Computed replacements in a nanobody against a HicB-family antitoxin

The target was a type II toxin-antitoxin system HicB family antitoxin from a Saprospiraceae bacterium, possibly a single domain of it. HicB antitoxins neutralize their partner HicA toxins in bacteria.

Target sequence: MVSQSDEILFTAHIKFDKASEMYYGYLPNLPAAQTFALNLDELYKNLNEVLNLCLEELSAEEISNAQSHFIGTALLRVKK

The binder was a nanobody of 116 residues, numbered here sequentially along the chain.

Starting design: QVQLVESGGGLVQPRGSLRLSCAASGFDFSSYIVSWYRQAPGKEREMVSTIQIFNGRTNYSDSVKGRFTISRDNAKNTVYLHMNSLKPEDTAVYYCNARGGEDQPWGQGTQVTVSS

Co-folded model of the target and the binder:
Amino acid sequence: MVSQSDEILFTAHIKFDKASEMYYGYLPNLPAAQTFALNLDELYKNLNEVLNLCLEELSAEEISNAQSHFIGTALLRVKK
Amino acid sequence: QVQLVESGGGLVQPRGSLRLSCAASGFDFSSYIVSWYRQAPGKEREMVSTIQIFNGRTNYSDSVKGRFTISRDNAKNTVYLHMNSLKPEDTAVYYCNARGGEDQPWGQGTQVTVSS
Repeated sequence: MVSQSDEILFTAHIKFDKASEMYYGYLPNLPAAQTFALNLDELYKNLNEVLNLCLEELSAEEISNAQSHFIGTALLRVKK
Repeated sequence: QVQLVESGGGLVQPRGSLRLSCAASGFDFSSYIVSWYRQAPGKEREMVSTIQIFNGRTNYSDSVKGRFTISRDNAKNTVYLHMNSLKPEDTAVYYCNARGGEDQPWGQGTQVTVSS
């Protein structure tokens, strides 16, 4: 998948924690932008909120450094 | 790396109150998510409450809603668990846990015992 040239892309890592029954998300290139939620829709909303707050305190250079060239992961199936 | 030390546990009567503290030391406390967990003998560890330090967002397990309150004091790098209306089933070792991206340190725990 290729992003549009006028968009700023950030990668989020999302994990479900069984003990708390919550989703946790954080940005590896901007770890202060992390949060939790009971479902994925709220997690995306919460991540967007904390990300925007973090970006308000960053310079243009810091924002550029926090962007990611990573565009995804994939599952590969191999038959034996 | 963040180090966590719990304190404030003890023996308390039913319907009593306690305040637990989780003191953090280390780098960048404000970016962490801090949770209280508890584990009674023979039971699995369960989440009690969670707070996002940055903005104060919280969550509570159903078993403690309305009785426990989690709070933070950023000046002291400390998270509190205010426990009210305590019941015998609240007896457990209480642990605090922090999440900072992939880093998830745990405290050593503090014992809370609710009995007459």

Everything reported below, structures and binding effects alike, was computed and not measured.

The starting nanobody was modelled with all three CDR loops and part of its framework on the target. In CDR1, I33 lay against target residues Y24, Q34, T35 and F36, while S31 touched A32 and bonded to Q34 through its backbone. In CDR2, T50 and N59 covered M22 and F36, and F54 met V50 and L53 on a target helix. The side chain of Q52 hydrogen-bonded to T35 and to the backbone of Q34. R57 formed a salt bridge with E49, hydrogen bonds to T35 and N46, and contact with F36. In CDR3, R99 paired with D17, E102 paired with K15 and bonded to Y26, and the backbones of R99 and G101 both reached Q34. Framework residues Y37 and M47 rested on A19 and S20. This design was the first reference.

Round 1. The replacements were R57T and T58W, both in CDR2. Predicted affinity was far lower than the reference, which was kept. R57 had held E49, N46, T35 and F36, whereas T58 had only grazed F36. The model gave no reliable placement for the variant, so its new contacts cannot be read. A likely factor is that threonine has no charge to offer E49, though W58 may also have contributed.

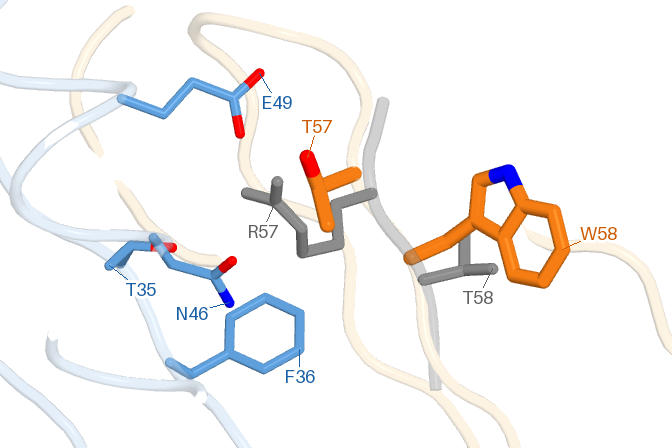
Close-up of R57T and T58W near target residues T35, F36, N46 and E49, with the old side chains gray, the new ones orange and the target blue. Only one of the repeated predictions is pictured each time, with dashes for its possible hydrogen bonds; the text follows the consensus of the predictions, so the two can differ.

Round 2. Three replacements were combined: R57Q in CDR2, with R99Y and E102Y in CDR3. The set was expected to reduce affinity greatly, and the reference stayed. Before the change, these residues formed salt bridges with E49, D17 and K15 of the target. Afterwards the binder's position was too uncertain to interpret. All three new side chains are neutral, so the loss of charge pairing probably mattered, but the shares cannot be separated.

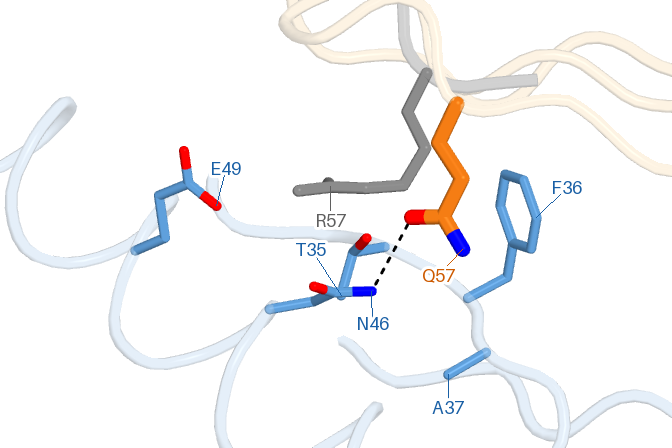
Close-up of R57Q near target residues T35, F36, A37, N46 and E49.

Round 3. R57F in CDR2 was joined by G101R in CDR3. Predicted affinity was again far lower, leaving the reference in place. Phenylalanine could in principle sit on F36, but it cannot replace the arginine's charge beside E49. G101, whose backbone had bonded to Q34, became a long, charged residue. With no dependable pose, the harm cannot be assigned to either position.

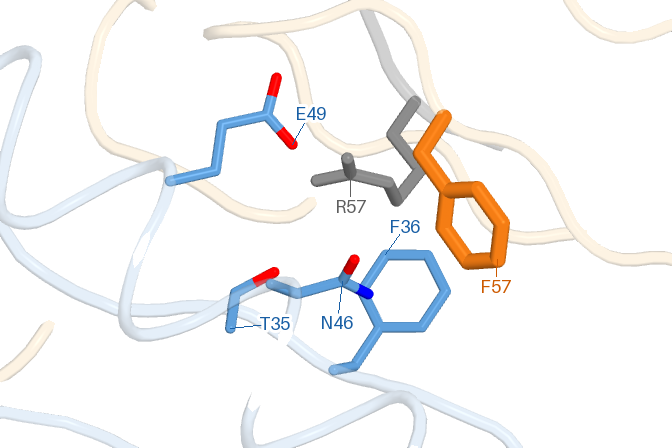
Close-up of R57F near target residues T35, F36, N46 and E49.

Round 4. This round paired I33Q in CDR1 with R99V in CDR3. The pair was expected to reduce affinity by a large margin, and neither change was carried forward. I33 had been a greasy contact for Y24, Q34, T35 and F36; R99 had paired with D17 and lain against Y24. The variant's own interface was not resolved with confidence. The swap put a polar group where a hydrophobic one had been and removed a charge facing D17, a plausible double cost.

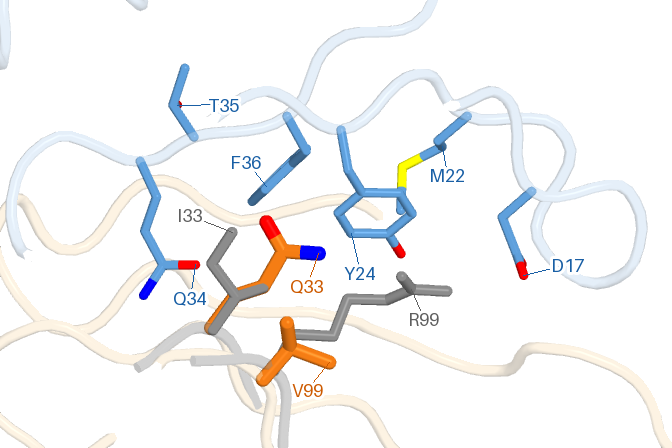
I33Q and R99V laid onto the earlier design's pose, near target residues D17, M22, Y24, Q34, T35 and F36.

Round 5. The replacements were S35D in CDR1 and E102Y in CDR3. Predicted affinity was lower, and the reference did not change. S35 had made only slight contact with Y24, while E102 had bridged to K15 and bonded to Y26. No trustworthy pose emerged for the variant. Tyrosine can meet Y26 but has no negative charge for K15, which may explain part of the drop; the new acid at 35 is an equally open suspect.

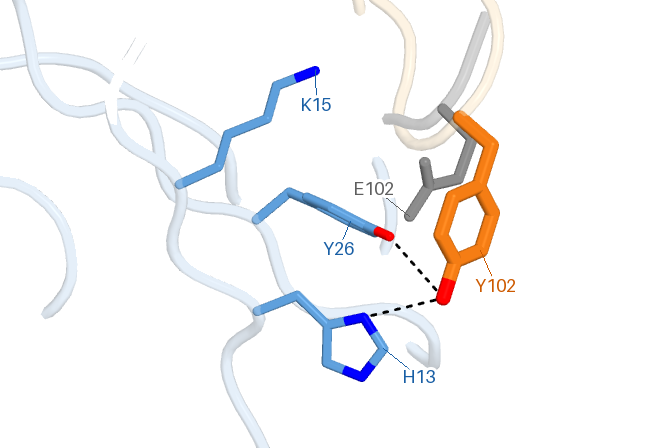
Close-up of E102Y near target residues H13, K15 and Y26.

Round 6. Y32N in CDR1 was tested with R57L in CDR2. Predicted affinity was far lower, so the reference was retained. Y32 had made only marginal contact with Q34, whereas R57 had been one of the most connected residues in the interface. Leucine is hydrophobic and cannot form the salt bridge to E49, the probable main loss. The uncertain placement of this variant prevents a firmer reading.

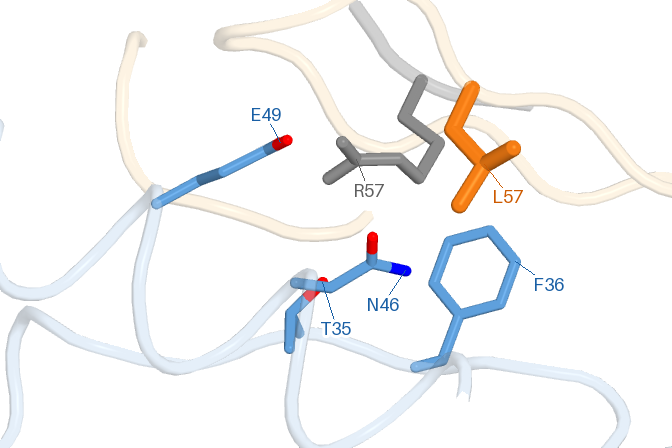
Close-up of R57L near target residues T35, F36, N46 and E49.

Round 7. Three neighbors in CDR3 changed together: G100A, G101W and E102S. Predicted affinity was lower, and the reference held. This time the pose could be read. A100 grazed Q34 much as G100 had. W101 gained broad contact with Y26 and P31, but the backbone bond from position 101 to Q34 was gone. S102 had no lasting contact, so the links to K15 and Y26 disappeared. The added aromatic surface apparently did not repay those polar losses.

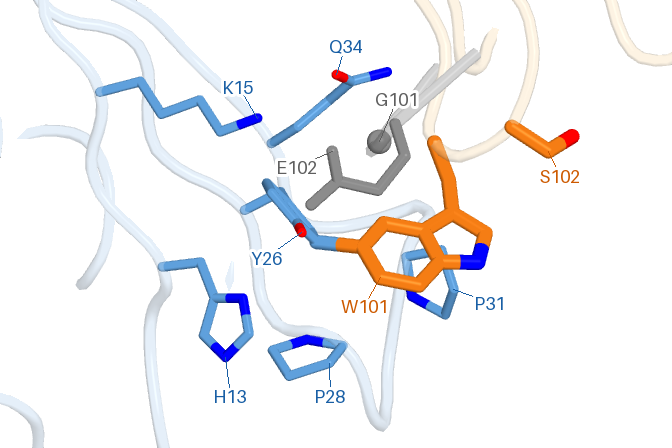
Close-up of G101W and E102S near target residues H13, K15, Y26, P28, P31 and Q34.

Round 8. The replacements were S31T in CDR1 and F54L in CDR2. Predicted affinity was higher, and this variant became the new reference, carrying T31 and L54 forward. T31 kept the contact with A32 and the backbone bond to Q34. L54 touched V50 only lightly, where F54 had rested on V50 and L53, and R99 lost some contact with D17. The listed contacts shrank rather than grew, so they do not explain the gain.

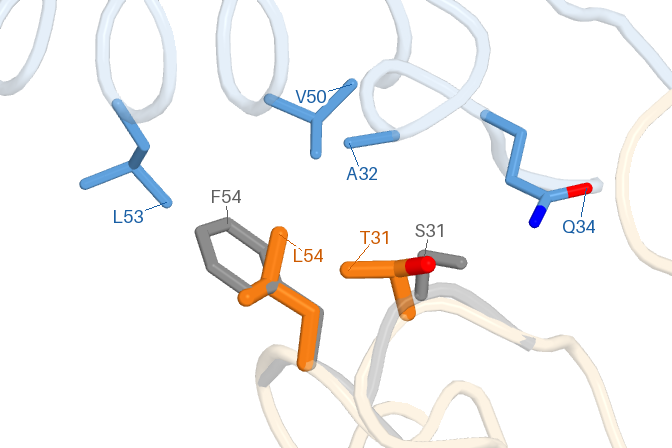
Close-up of S31T and F54L near target residues A32, Q34, V50 and L53.

Round 9. Two CDR2 positions changed: L54A and R57Y. The pair was expected to reduce affinity, and the reference kept L54 and R57. A54 no longer had a steady partner on the target. Y57 still lay against F36 but lost the salt bridge with E49 and the hydrogen bonds to T35 and N46. An aromatic ring seems able to replace the arginine's contact with F36, but not its charge.

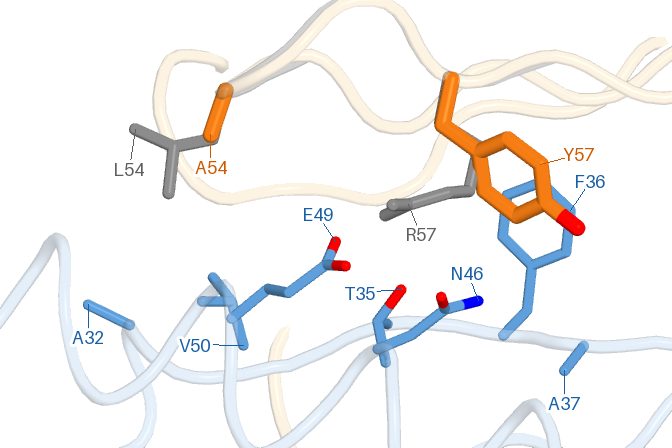
Close-up of R57Y and L54A near target residues A32, T35, F36, A37, N46, E49 and V50.

Round 10. Y32F in CDR1, R57S in CDR2 and G101F in CDR3 were combined. Predicted affinity was far lower, and the reference stood. F32 brushed Q34 as Y32 had. S57 kept only a faint touch on F36. F101 spread over H13, I14, K15, Y24, G25 and Y26, yet the backbone bonds to Q34 from positions 99 and 101 were lost, as were Q52's bond to T35 and E102's to Y26. The bulk of F101 may have displaced its neighbors, although R57S also removed a major anchor.

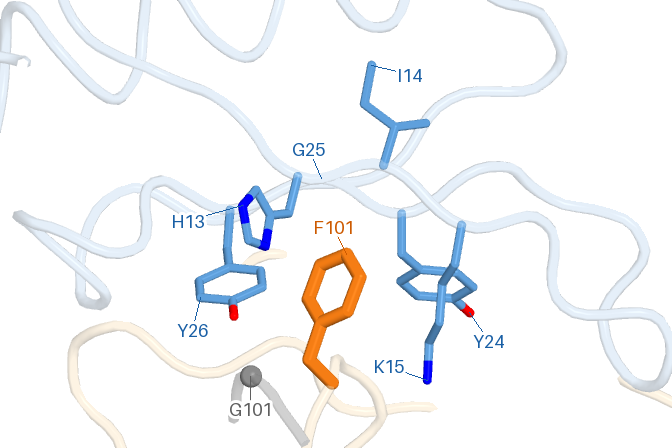
G101F, with the old binder laid onto the new pose, near target residues H13, I14, K15, Y24, G25 and Y26.

Round 11. I51P in CDR2 was paired with G101L in CDR3. The result was a far lower predicted affinity and no change of reference. I51 had barely met F36, while the backbone of G101 had bonded to Q34. The variant could not be placed confidently. Proline restricts the backbone and leucine adds bulk at 101; either could have disturbed its loop, and the round does not distinguish them.

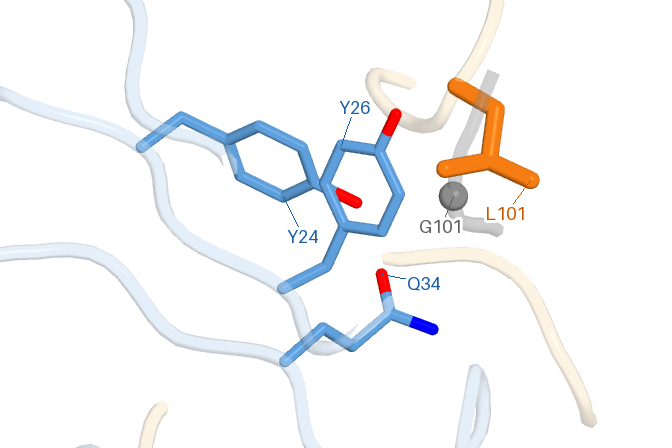
Close-up of G101L near target residues Y24, Y26 and Q34.

Round 12. The replacements were T31S in CDR1, which restored the starting residue, and Q52E in CDR2. Predicted affinity was lower, so T31 and Q52 remained. S31 made the same contacts as T31. E52 kept its bond to T35 and its contact with T35 and F36, but its bond to the backbone of Q34 was exchanged for one to the backbone of F36. The new negative charge may suit this spot less well than the neutral amide, though T31S could have contributed.

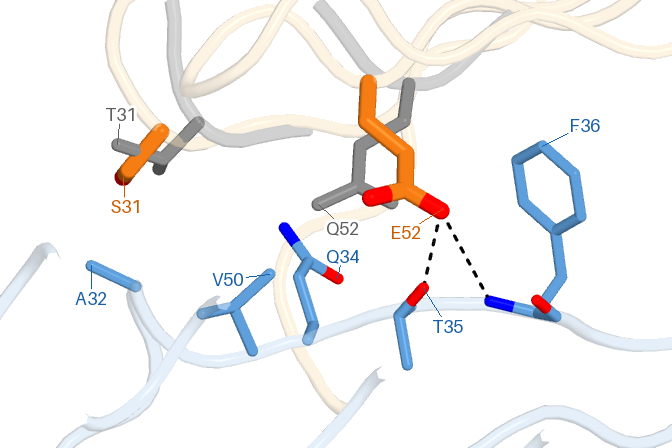
Close-up of Q52E and T31S near target residues A32, Q34, T35, F36 and V50.

Round 13. Two charged CDR3 residues became hydrophobic: R99I and E102V. Predicted affinity was lower, and the reference was unchanged. I99 only skimmed Y24 and Q34, losing the salt bridge with D17 and the backbone bond to Q34. V102 had no stable contact, where E102 had bonded to Y26, and G101's backbone bond to Q34 went too. Swapping charge for grease beside D17 is a reasonable explanation, shared with the loss of E102.

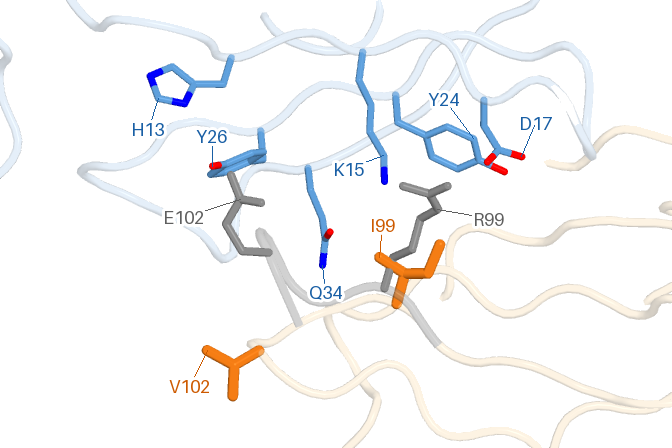
Close-up of R99I and E102V near target residues H13, K15, D17, Y24, Y26 and Q34.

Round 14. The set was Y32F in CDR1 with L54M and R57V in CDR2. It was expected to reduce affinity, and none of the three was kept. M54 reached V50, L53 and C54, more than L54 had touched. V57, however, retained only F36, giving up E49, N46 and T35. Hydrogen bonds from Q52, G101 and E102 also vanished. The wider contact at 54 evidently did not offset the rest, with the missing arginine charge a likely part of the cost.

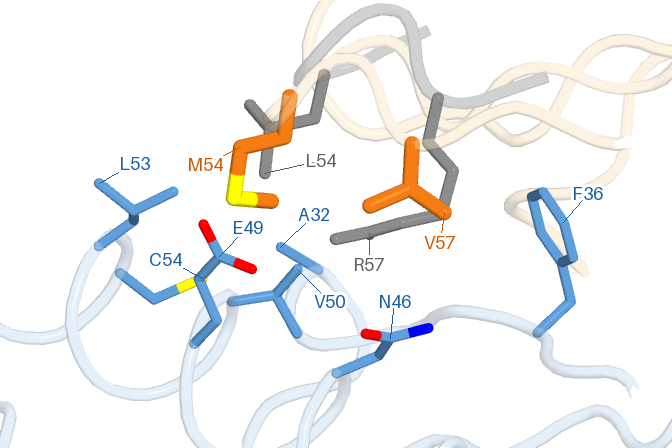
Close-up of R57V and L54M near target residues A32, F36, N46, E49, V50, L53 and C54.

Round 15. The replacements were T50P and Q52N in CDR2 and G101S in CDR3. Predicted affinity was higher, and all three entered the new reference. P50 covered M22 and F36 as T50 had. The shorter N52 kept its bond to the backbone of Q34 but gave up T35 and F36. S101 sat against P31 in place of the backbone bond to Q34. Bonds from R57 to T35 and from E102 to Y26 were also lost, so the contacts do not account for the improvement.

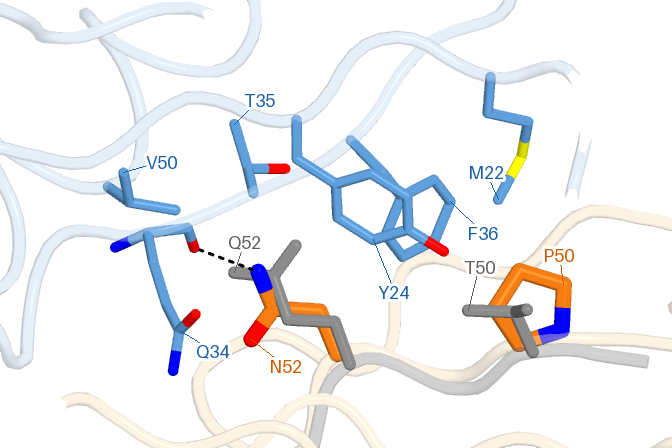
Close-up of Q52N and T50P near target residues M22, Y24, Q34, T35, F36 and V50.

Round 16. S35Y in CDR1 was combined with G100Q in CDR3. The pair was expected to enhance affinity, and it became the reference. Y35 reached S20, where S35 had lacked a steady partner, and Q100 lay against P31 and Q34, where G100 had only brushed Q34. Y37 regained A19, N59 regained M22, and the backbone of S101 bonded to Y24. Larger side chains at two underused positions probably helped, but their separate contributions are unknown.

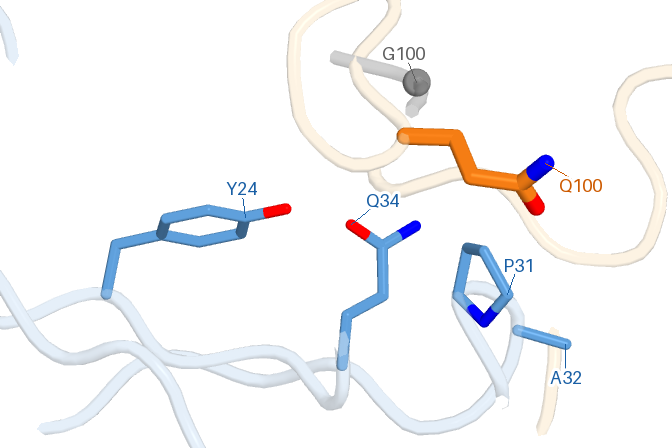
Close-up of G100Q near target residues Y24, P31, A32 and Q34.

Round 17. I33S in CDR1, P50W in CDR2 and S101V in CDR3 were introduced together. Predicted affinity was far lower, and the reference remained. I33 had covered Y24, Q34, T35 and F36; P50 had lain on F36; S101 had touched Y26 and bonded to Y24 through its backbone. The model offered no secure pose for the variant. Losing the hydrophobic side chain at 33 is one plausible cause, but three changes at contact positions cannot be disentangled.

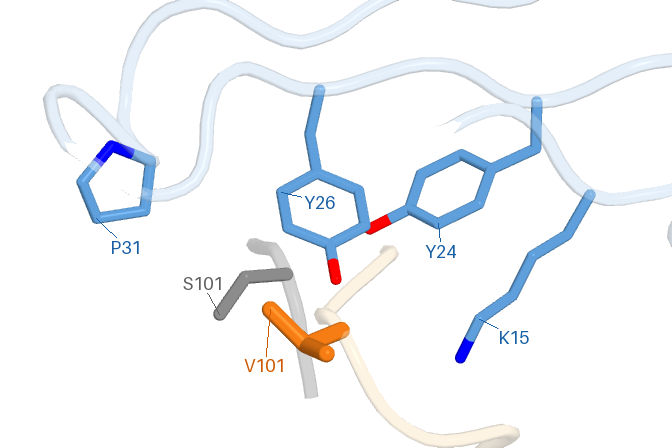
Close-up of S101V near target residues K15, Y24, Y26 and P31.

Round 18. The replacements were P50T in CDR2 and S101G in CDR3, both returning to starting residues. Predicted affinity was essentially unchanged, and the reference was kept. T50 lay on F36 just as P50 had. G101 gave up the contact with Y26, but its backbone bonded to both Y24 and Q34. Both positions appear to accept either small residue, as long as the two changes were not masking each other.

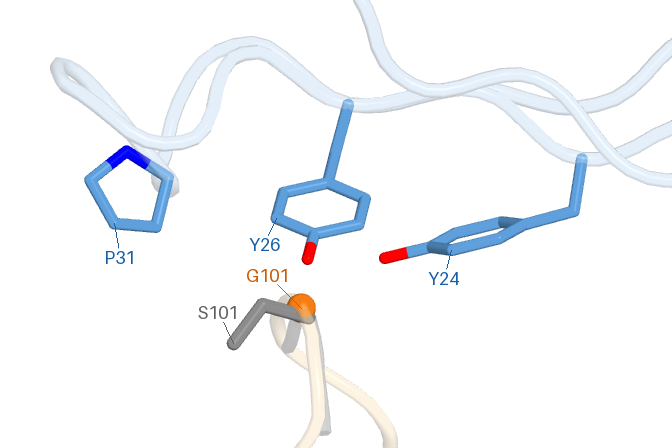
Close-up of S101G near target residues Y24, Y26 and P31.

Round 19. Y32W in CDR1 was tested with R99K in CDR3. Predicted affinity was level with the reference, which was not replaced. W32 grazed Q34 as Y32 had. K99 preserved the salt bridge with D17, the contact with Y24 and the backbone bond to Q34. R99 had also stood near the like-charged K15. The simplest reading is that a positive charge facing D17 matters more than which residue carries it.

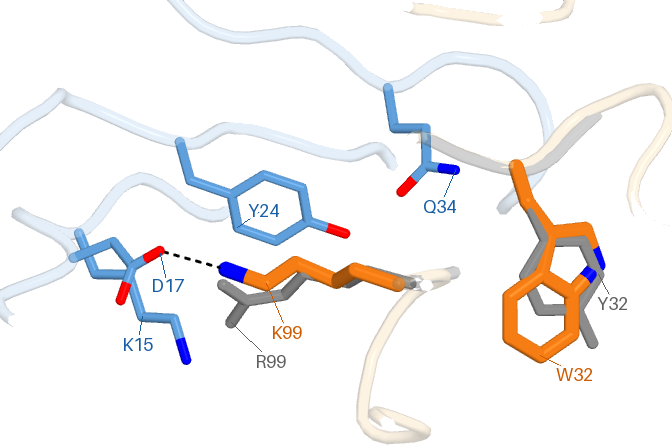
Close-up of R99K and Y32W near target residues K15, D17, Y24 and Q34.

The best design overall was therefore the variant from round 16, with a predicted affinity far higher than the starting nanobody's. It combined S31T, S35Y, T50P, Q52N, F54L, G100Q and G101S.

Final design: QVQLVESGGGLVQPRGSLRLSCAASGFDFSTYIVYWYRQAPGKEREMVSPINILNGRTNYSDSVKGRFTISRDNAKNTVYLHMNSLKPEDTAVYYCNARQSEDQPWGQGTQVTVSS

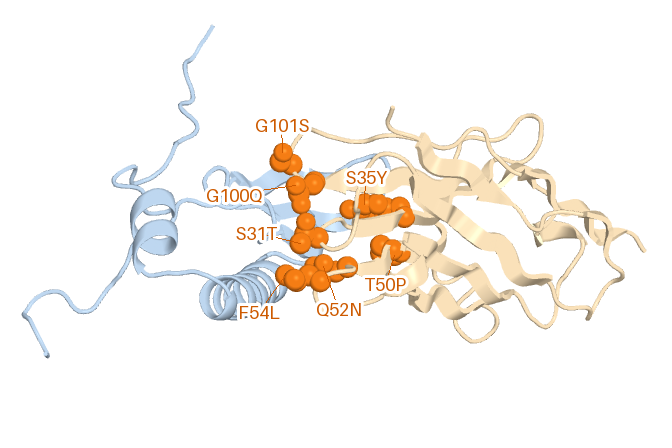
The whole final complex, with the target pale blue, the binder pale orange and the side chains that differ from the start shown as orange spheres.

Taken together, the predictions favor a binder that matches this target's mix of charged and hydrophobic patches. Position 57 calls for arginine, facing E49 and N46 beside F36: seven neutral substitutes, polar, aliphatic and aromatic, all came out lower, though always alongside other changes. Position 99 calls for a positive charge opposite D17; lysine held level, while tyrosine, valine and isoleucine appeared only in weaker sets. At 33, a hydrophobic side chain over Y24, T35 and F36 is favored, since both sets with a polar replacement fell far behind.

Other positions depend more on size. Residue 101 is best kept small, as glycine or serine; arginine, tryptophan, phenylalanine, leucine and valine all occurred in losing sets, even when they touched more of the target. Position 50 accepted threonine or proline, while tryptophan there was part of a much weaker set. At 52, a neutral amide bonded to the backbone of Q34 looks preferable to an acid. Tyrosine at 35 and glutamine at 100 are favored as a pair, reaching S20 and P31. Leucine at 54 belonged to the best design, but its benefit was never isolated.

E102 is a more doubtful case: every set that replaced it was predicted weaker, yet it has no listed contact in the final design. Keeping it is the cautious choice. The main things to avoid are discarding the charges that face E49 and D17, and adding bulk at 101 for the sake of extra contact. Contact counting alone is a poor guide here, because two of the predicted improvements came with fewer listed contacts.